The target is 2-dehydro-3-deoxy-D-gluconate 5-dehydrogenase.

Target sequence: MTSIFGHDLVMPYSASKGGVVQLTKSLATAWAKDNIRVNSILPGWIETDLTEPLRTEESFRERYELISARIPHGRWGTPDDMAGTAVFLAASASDYVTGVSIPVDGGYVAF

Starting binder: LERLRRIKRRIRRDLPPRIAREVIRLIENIEEPRVEILDGGRLVIIVVRDKDGNIDIIFILFPQ

Predicted structure:
């Protein structure tokens, strides 16, 4: 809990992300004997209706440009960019992959 | 049946109640591949069953 200064808005996002990462590991470990794999995808900056104001409004232009410049791949992602990783995680090619959280973000968190 | 009960107990014990309820609902459903969307689209859960009966669960958490 880091909210001694009224910064609880950060905590709900952080708790959700940390919760999914922990859930992924806990379920993968607990269910391996039952032949159940559990993995997660952590998207980066994605073009969605939710992010449209950030990408289109003049009041956000400088922030949008800063974010975009920090994506090594050179563009924002789309929901379709998640599909290949999801298919891989659902396929037999990943039979030995369980308990991982995979960023699909154009290199953003690696930069 | 016995395996499923054990899994549900582990889920309820180790996870926040709201998330535990949704995960339990997904694994109890006998329907073919399911996608559930929670928290206004921030959390997507995909459940896939292959031809051998093995189950794959994929969580996708969009940042906000």
């Amino acid at each position: 809990m880091t909210s001694i200064f009224g910064h609880d808005l950060v905590m709900p996002y952080s708790a959700s992300k940390g919760g999914v990462v922990q859930l992924t590991k806990s379920l993968a470990t607990a269910w391996a004997k039952d032949n159940i794999r559990v993995n997660s995808i952590l998207p980066g900056w994605i073009e969605t209706d939710l992010t449209e104001p950030l990408r289109t409004e003049e009041s956000f232009r400088e922030r949008y440009e800063l974010i975009s410049a920090r994506i090594p791949h050179g563009r924002w992602g789309t929901p379709d960019d998640m599909a290949g990783t999801a298919v891989f995680l659902a396929a037999s090619a990943s039979d030995y992959v369980t308990g991982v959280s995979i960023p699909v973000d154009g290199g953003y968190v690696a930069f | 049946l016995e395996r499923l009960r054990r899994i549900k107990r582990r889920i309820r014990r180790d996870l926040p109640p709201r998330i535990a309820r949704e995960v339990i609902r997904l694994i109890e459903n006998i329907e073919e591949p399911r996608v559930e969307i929670l928290d206004g689209g921030r959390l997507v859960i995909i459940v896939v069953r292959d031809k051998d009966g093995n189950i794959d669960i994929i969580f996708i958490l969009f940042p906000q």

All structures and binding effects described here are computed predictions, and none is a measurement.

## Variant 1

The binder edits L61H and Q64L leave predicted binding about unchanged. In the third strand, H61 keeps leucine's backbone pairing with target I41 and its contact with S16 and V20, and adds a hydrogen bond to the A15 backbone. The binder shifts, however, and its P63 leaves target Y13, so the changes may cancel. Residue 64 stays peripheral. The starting design remains the incumbent.

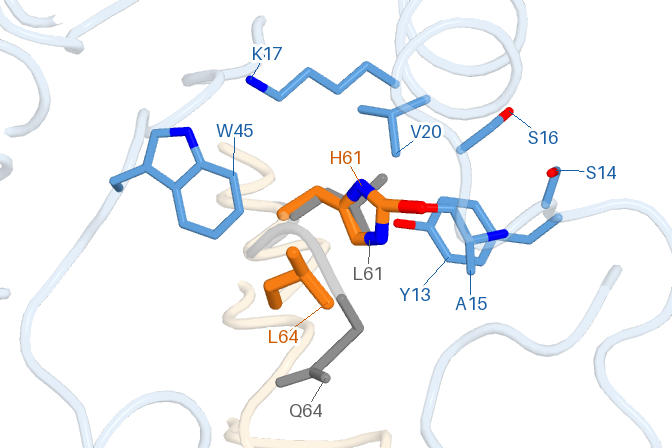
L61H and Q64L near target Y13, A15, S16 and V20, with old side chains gray, new ones orange and target residues blue. These views use one predicted model apiece and draw its polar contacts as dashes; a bond that most other predictions lack is treated as absent in the text.

## Variant 2

V48R with D56N is predicted to improve binding. These residues, on the binder's second and third strands, already touch target A90, and both now hydrogen-bond to its backbone. N56 also replaces aspartate's salt bridge to target R37 with a hydrogen bond. Arginine and asparagine can donate to a backbone carbonyl, unlike valine or charged aspartate, which may explain the gain. Both edits carry forward.

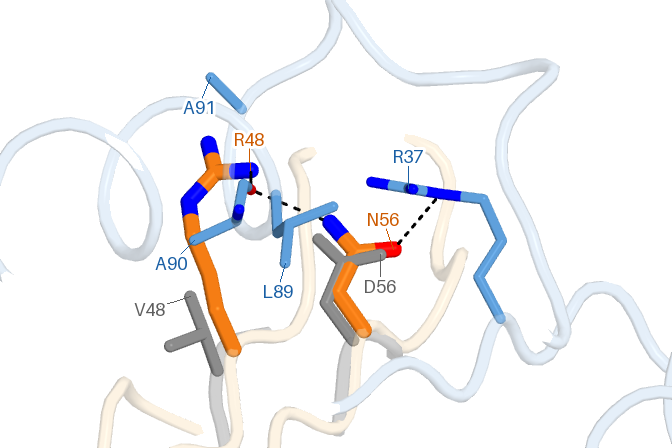
D56N and V48R beside target R37, L89 and A90.

## Variant 3

Together, I7V, E22H and K51S score above the incumbent. In the binder's first helix, residue 7 trades contact with target W31 for I36, keeping a nonpolar partner. Helix residue 22 and loop residue 51 have no lasting hold on the target before or after, so the contacts offer little explanation. All three edits are kept.

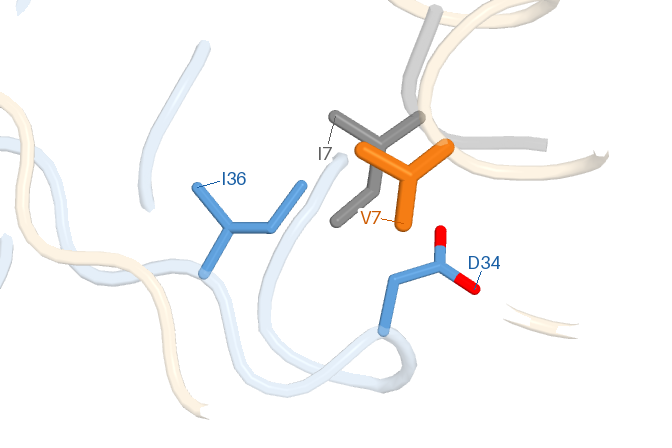
I7V near target D34 and I36, with the old binder overlaid on the new pose.

## Variant 4

P16F and R42Q are expected to hurt. The binder's loop proline only grazes target F5 and G6, whereas phenylalanine reaches L23. The binder moves, and although its second helix gains contacts, D14 and L15 let go of target W31. Proline may help shape this loop. Strand residue 42 brushes target Y13 in either form.

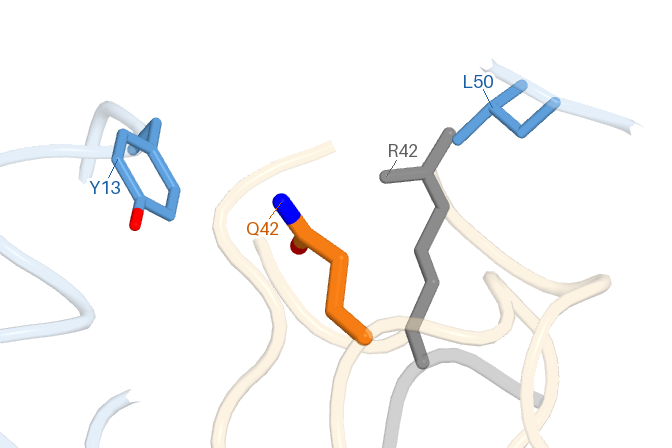
R42Q near target Y13 and L50.

## Variant 5

I55P plus F59I brings a large predicted loss. Both lie in the binder's third strand, which pairs with a target strand. Proline has no amide hydrogen to donate, and residue 55 loses its backbone bonds to target N35 and R37. I59 stays paired but moves from target F5, L27 and V38 to V20, L23 and S40. Broken pairing is a plausible cause, though either edit could contribute.

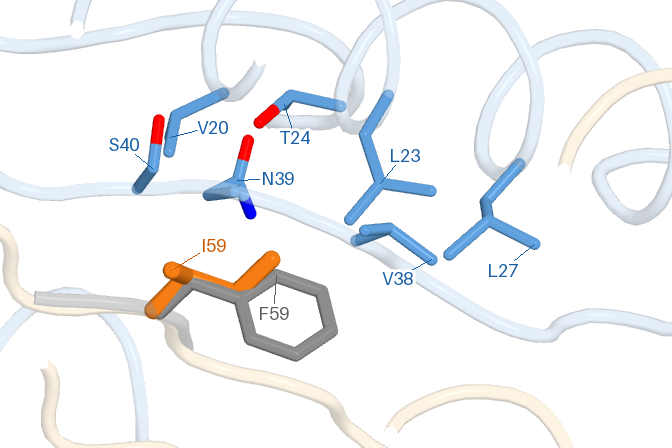
F59I among target V20, L23, L27, V38 and S40.

## Variant 6

With R34Q and D52R, the design is expected to be a stronger binder. Loop residue 52, previously free of the target, forms a salt bridge with its D95. The binder's S51 also hydrogen-bonds to D95, and D50 pairs with target R37, although it comes close to the like-charged D95. This polar network seems to outweigh the loss of the hydrogen bonds made in variant 2. Binder residue 34, in the first strand, stays outside the interface. This variant becomes the incumbent.

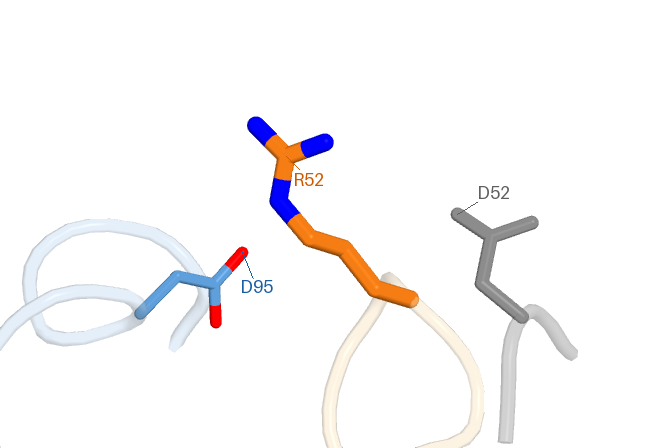
D52R beside target D95.

## Variant 7

The pair I58W and F59T scores far below the incumbent. The binder's I58 rests against target I41, L89 and A90, but in a different binding arrangement tryptophan meets V20, L23, T24 and S40 instead. T59 loses phenylalanine's nonpolar contacts and its backbone pairing with target I41. Neighboring strand residues point opposite ways, and enlarging one while shrinking the other probably upsets the fit on both faces.

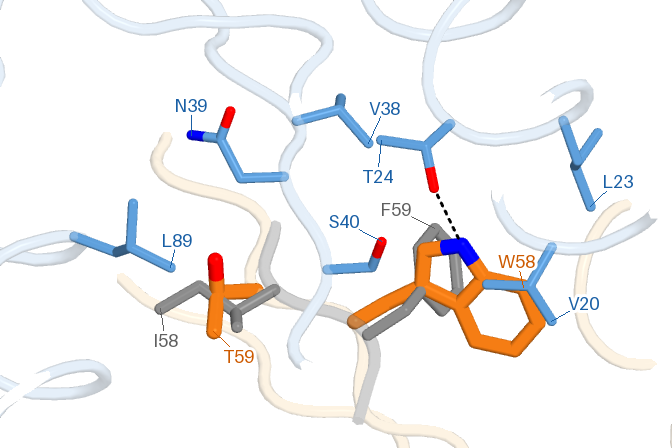
I58W and F59T with target V20, L23, T24, N39 and L89.

## Variant 8

I57Y and Q64N are predicted to impair binding severely. The binder's I57 lies against target W31 and I36 while pairing with R37 and N39. Tyrosine loses W31 and pairs with N35 and R37, so the strand slips out of register, perhaps because the ring cannot fit the original site. Terminal residue 64 makes only glancing contact either way.

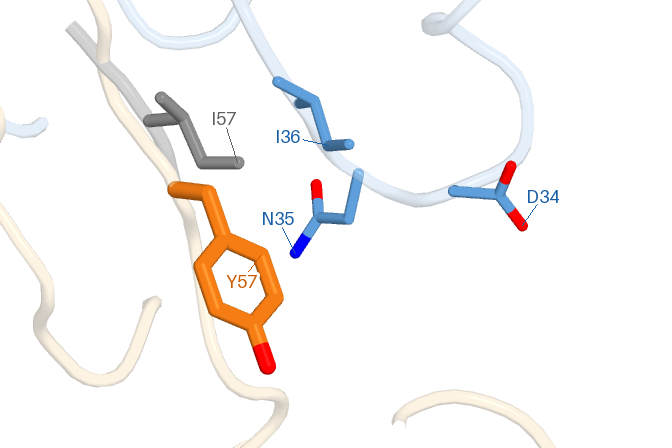
I57Y near target D34, N35 and I36, with the old binder overlaid on the new pose.

## Variant 9

Making D14Y and L15W, where the binder's first helix ends, is expected to hurt greatly. D14 hydrogen-bonds to target W31, while L15 nestles among L23, L27 and W31. Y14 finds no lasting partner, and W15 lies against target G19, V20 and L23. The binder shifts and its I11 also leaves W31, suggesting that this patch accommodates the two large rings poorly.

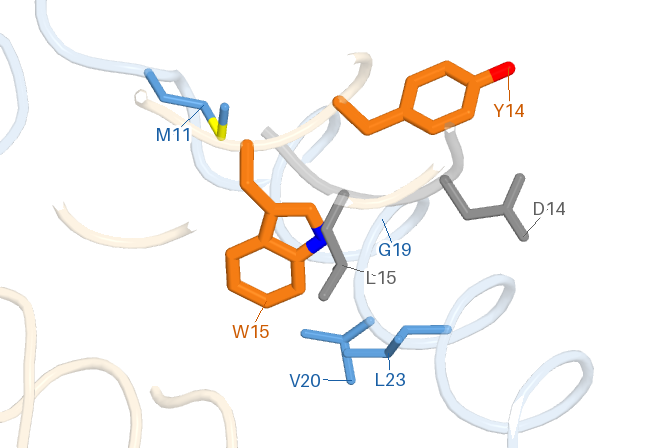
L15W and D14Y near target G19, V20 and L23, with the old binder overlaid on the new pose.

## Variant 10

For S51Y with F62L, the predicted loss is large. Tyrosine gives up serine's contact with target S92 and its hydrogen bond to D95, and the neighboring binder D50 loses its salt bridge to target R37. In the binder's tail, leucine still touches target P43 but no longer reaches I46. Either a disturbed polar loop or reduced nonpolar coverage could be responsible.

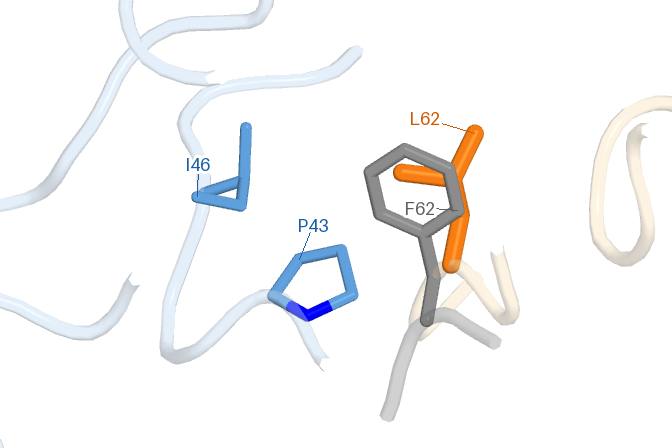
F62L beside target P43 and I46.

## Variant 11

G41M combined with I57M is expected to make a much weaker binder. Loop residue 41 loses a faint contact with target L50. M57 preserves the strand pairing and touches target W31, but loses I36 as the binder shifts. As with tyrosine, the result suggests that isoleucine's compact, branched shape suits this site, though replacing a flexible glycine may also strain the loop.

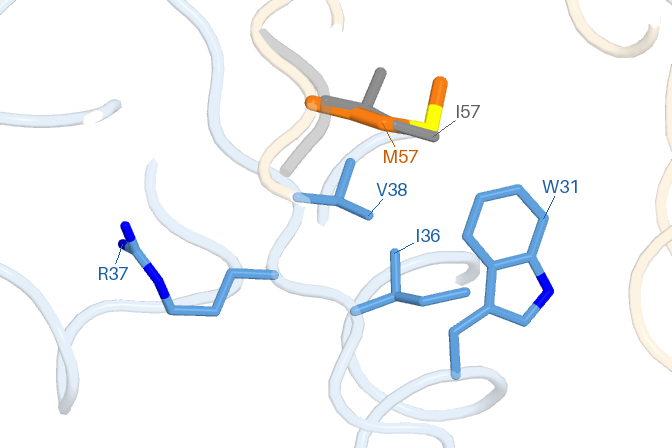
I57M among target W31, I36, R37 and V38.

## Variant 12

I55L and P63A together score far below the incumbent. Leucine still touches target I36 and pairs with R37, but loses the backbone bond to N35. In the binder's tail, A63 keeps target Y13 and loses G44. Isoleucine favors strand geometry more than leucine or proline does, which fits both results at 55, although neither variant isolates that position.

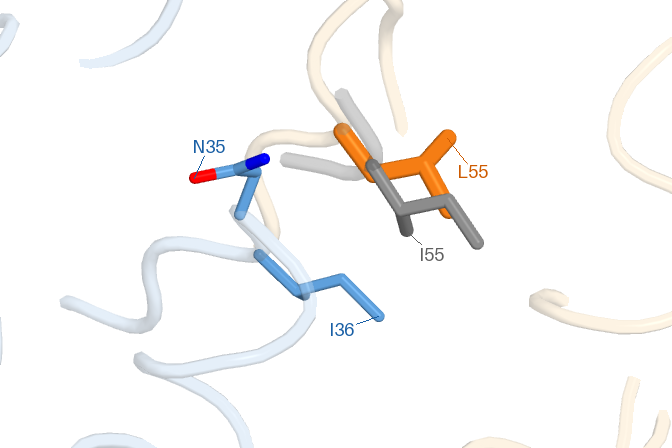
I55L beside target N35 and I36.

## Variant 13

R42V with L61Q is predicted to impair binding. Valine removes arginine's hydrogen bond to the backbone of target L9. Q61 keeps the strand pairing and touches target V20, but gives up leucine's contacts with I4, Y13 and S16. A flexible, polar side chain may cover this surface less well than leucine or histidine.

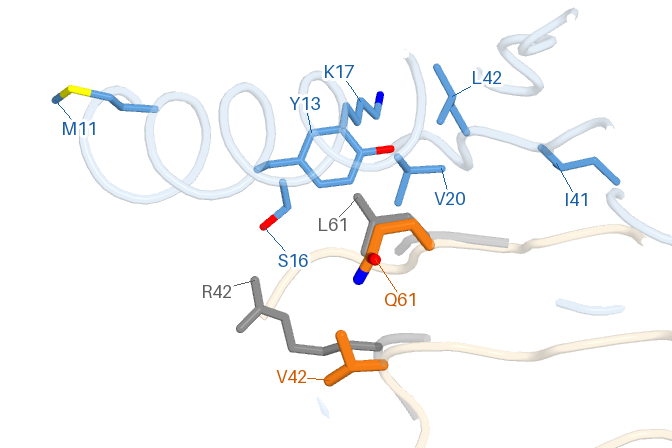
L61Q and R42V near target Y13, S16, V20 and I41.

## Variant 14

The edits I19A and P63F give a predicted loss. In the binder's second helix, alanine no longer reaches target F5. In the tail, proline sits against target Y13 and G44, while phenylalanine merely skims P43 and G44. A larger side chain need not bury more surface, and proline's rigidity may help position the tail.

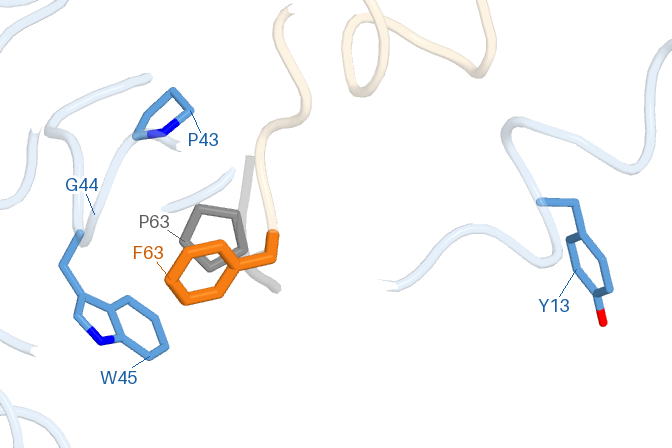
P63F near target Y13, P43, G44 and W45.

## Variant 15

In combination, I19A, D39E and F62V are expected to hurt badly. A19 touches target I4 instead of F5, and E39 leaves target L9 to hydrogen-bond with the backbone of T2 and S3. V62 loses both target P43 and I46. Both variants that shrink F62 fare poorly, suggesting that its ring is useful for spanning those residues, though each includes other edits.

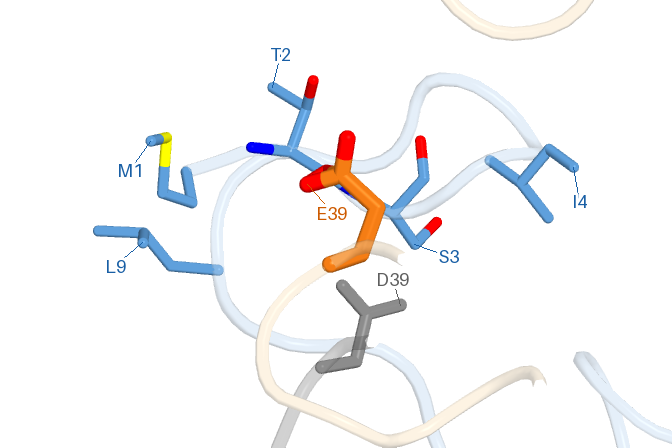
D39E near target T2, S3, I4 and L9.

## Variant 16

A design carrying L43A and L61R is expected to be a weaker binder. Strand residue 43 loses only a marginal contact with target F5. R61, like glutamine, retains target V20 and the pairing with I41 but loses I4, Y13 and S16. The repeated pattern points to poorer coverage by flexible, polar side chains here.

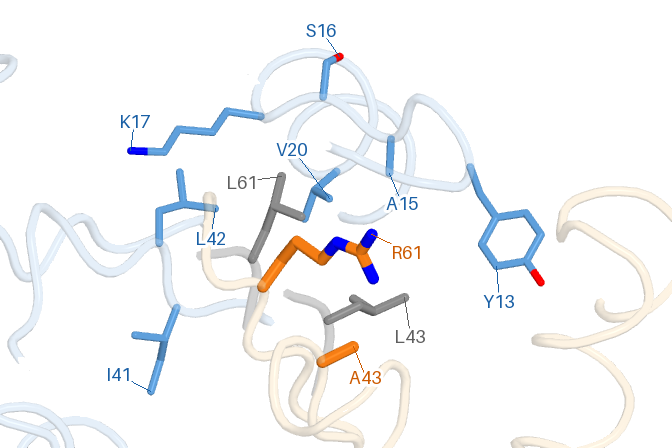
L61R and L43A near target Y13, S16, K17 and V20.

## Variant 17

R3H and I11V, both in the binder's first helix, yield a predicted gain. H3 hydrogen-bonds to the backbone of target D34, a bond that R3 makes in the starting design but lacks in the incumbent. V11 preserves isoleucine's contact with target W31. The restored bond may explain the gain, although the edits are not tested separately. Both join the incumbent.

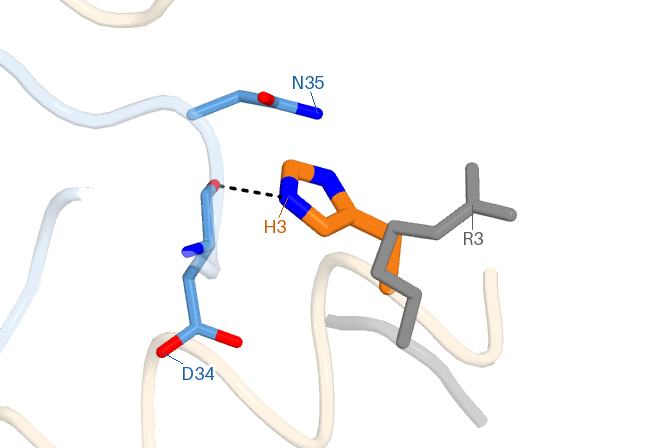
R3H beside target D34 and N35.

## Variant 18

I46V plus I58T scores below the incumbent. Residue 46, in the binder's second strand, stays clear of the target. T58 touches target S40 and I41 but loses L89 and A90. Threonine keeps isoleucine's branching while being smaller and more polar, so it probably fills this greasy site less well.

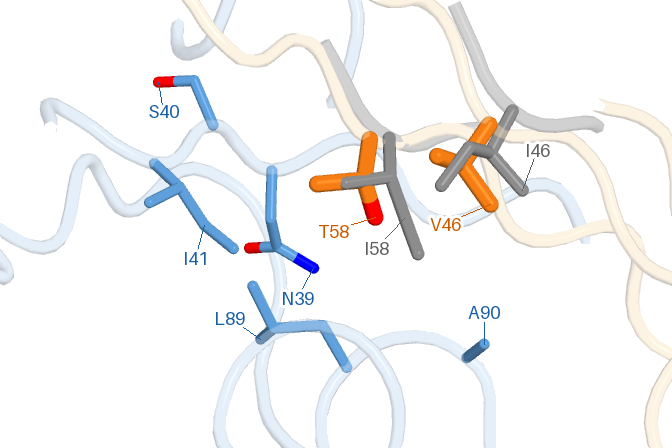
I58T and I46V near target S40, I41, L89 and A90.

## Variant 19

F59L with Q64R is predicted to impair binding. L59 keeps the backbone bonds to target N39 and I41 but exchanges contact with V38 for S40, and the binder's I19 leaves target F5. R64 loses glutamine's light contacts with target W45, L50 and T51. Like isoleucine and threonine, leucine may be a poor substitute for the broad ring at 59.

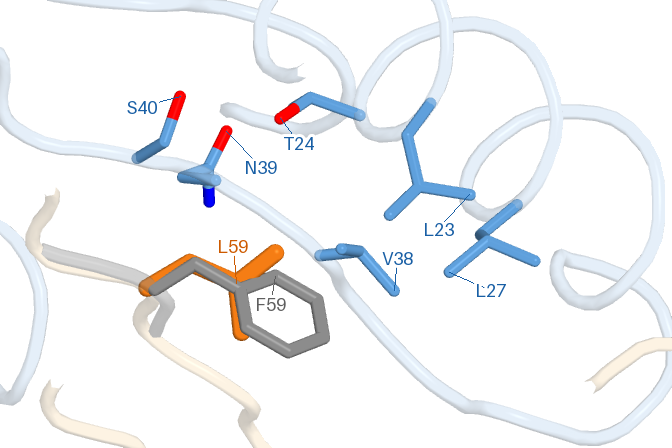
F59L among target L23, L27, V38 and S40.

## What the target wants

The best design is variant 17, which carries R3H, I7V, I11V, E22H, R34Q, V48R, K51S, D52R and D56N. It scores far above the start, and its interface is predicted with confidence.

Final binder: LEHLRRVKRRVRRDLPPRIARHVIRLIENIEEPQVEILDGGRLVIIVRRDSRGNINIIFILFPQ

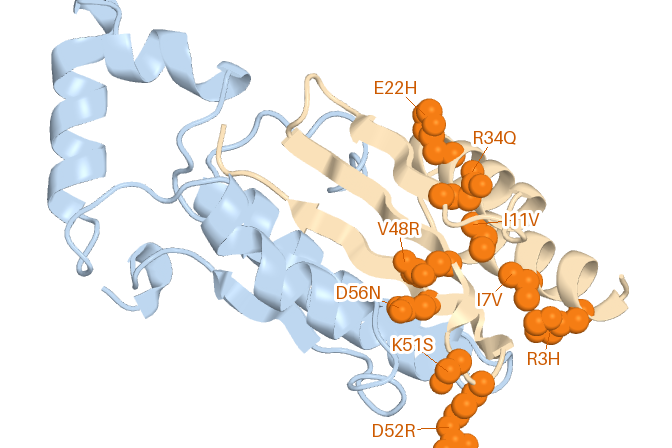
The final complex, with the target pale blue, the binder pale orange and side chains that differ from the start as orange spheres.

The predictions favor a binder strand whose residues 55, 57, 59 and 61 pair with the target backbone from N35 to I41. They favor branched, nonpolar isoleucines at binder positions 55, 57 and 58, phenylalanine at 59, and leucine or possibly histidine at 61. In the tail, F62 covers target P43 and I46, and P63 sits against Y13 and G44.

Around target W31 and I36, the preferred binder residues are modest aliphatic ones at 7, 11 and 15, with D14 providing a hydrogen bond. Polar groups suit the rim: binder H3, R6 and R10 meet target D34, N56 bonds to the L89 backbone, D50 pairs with R37, and S51 bonds to D95. R52 is also retained, though its salt bridge to target D95 comes and goes.

Since edits always come in groups, these preferences are inferences. The predictions argue against proline in the pairing strand, large rings at binder positions 14, 15, 57 and 58, smaller residues at 58, 59 and 62, and glutamine or arginine at 61.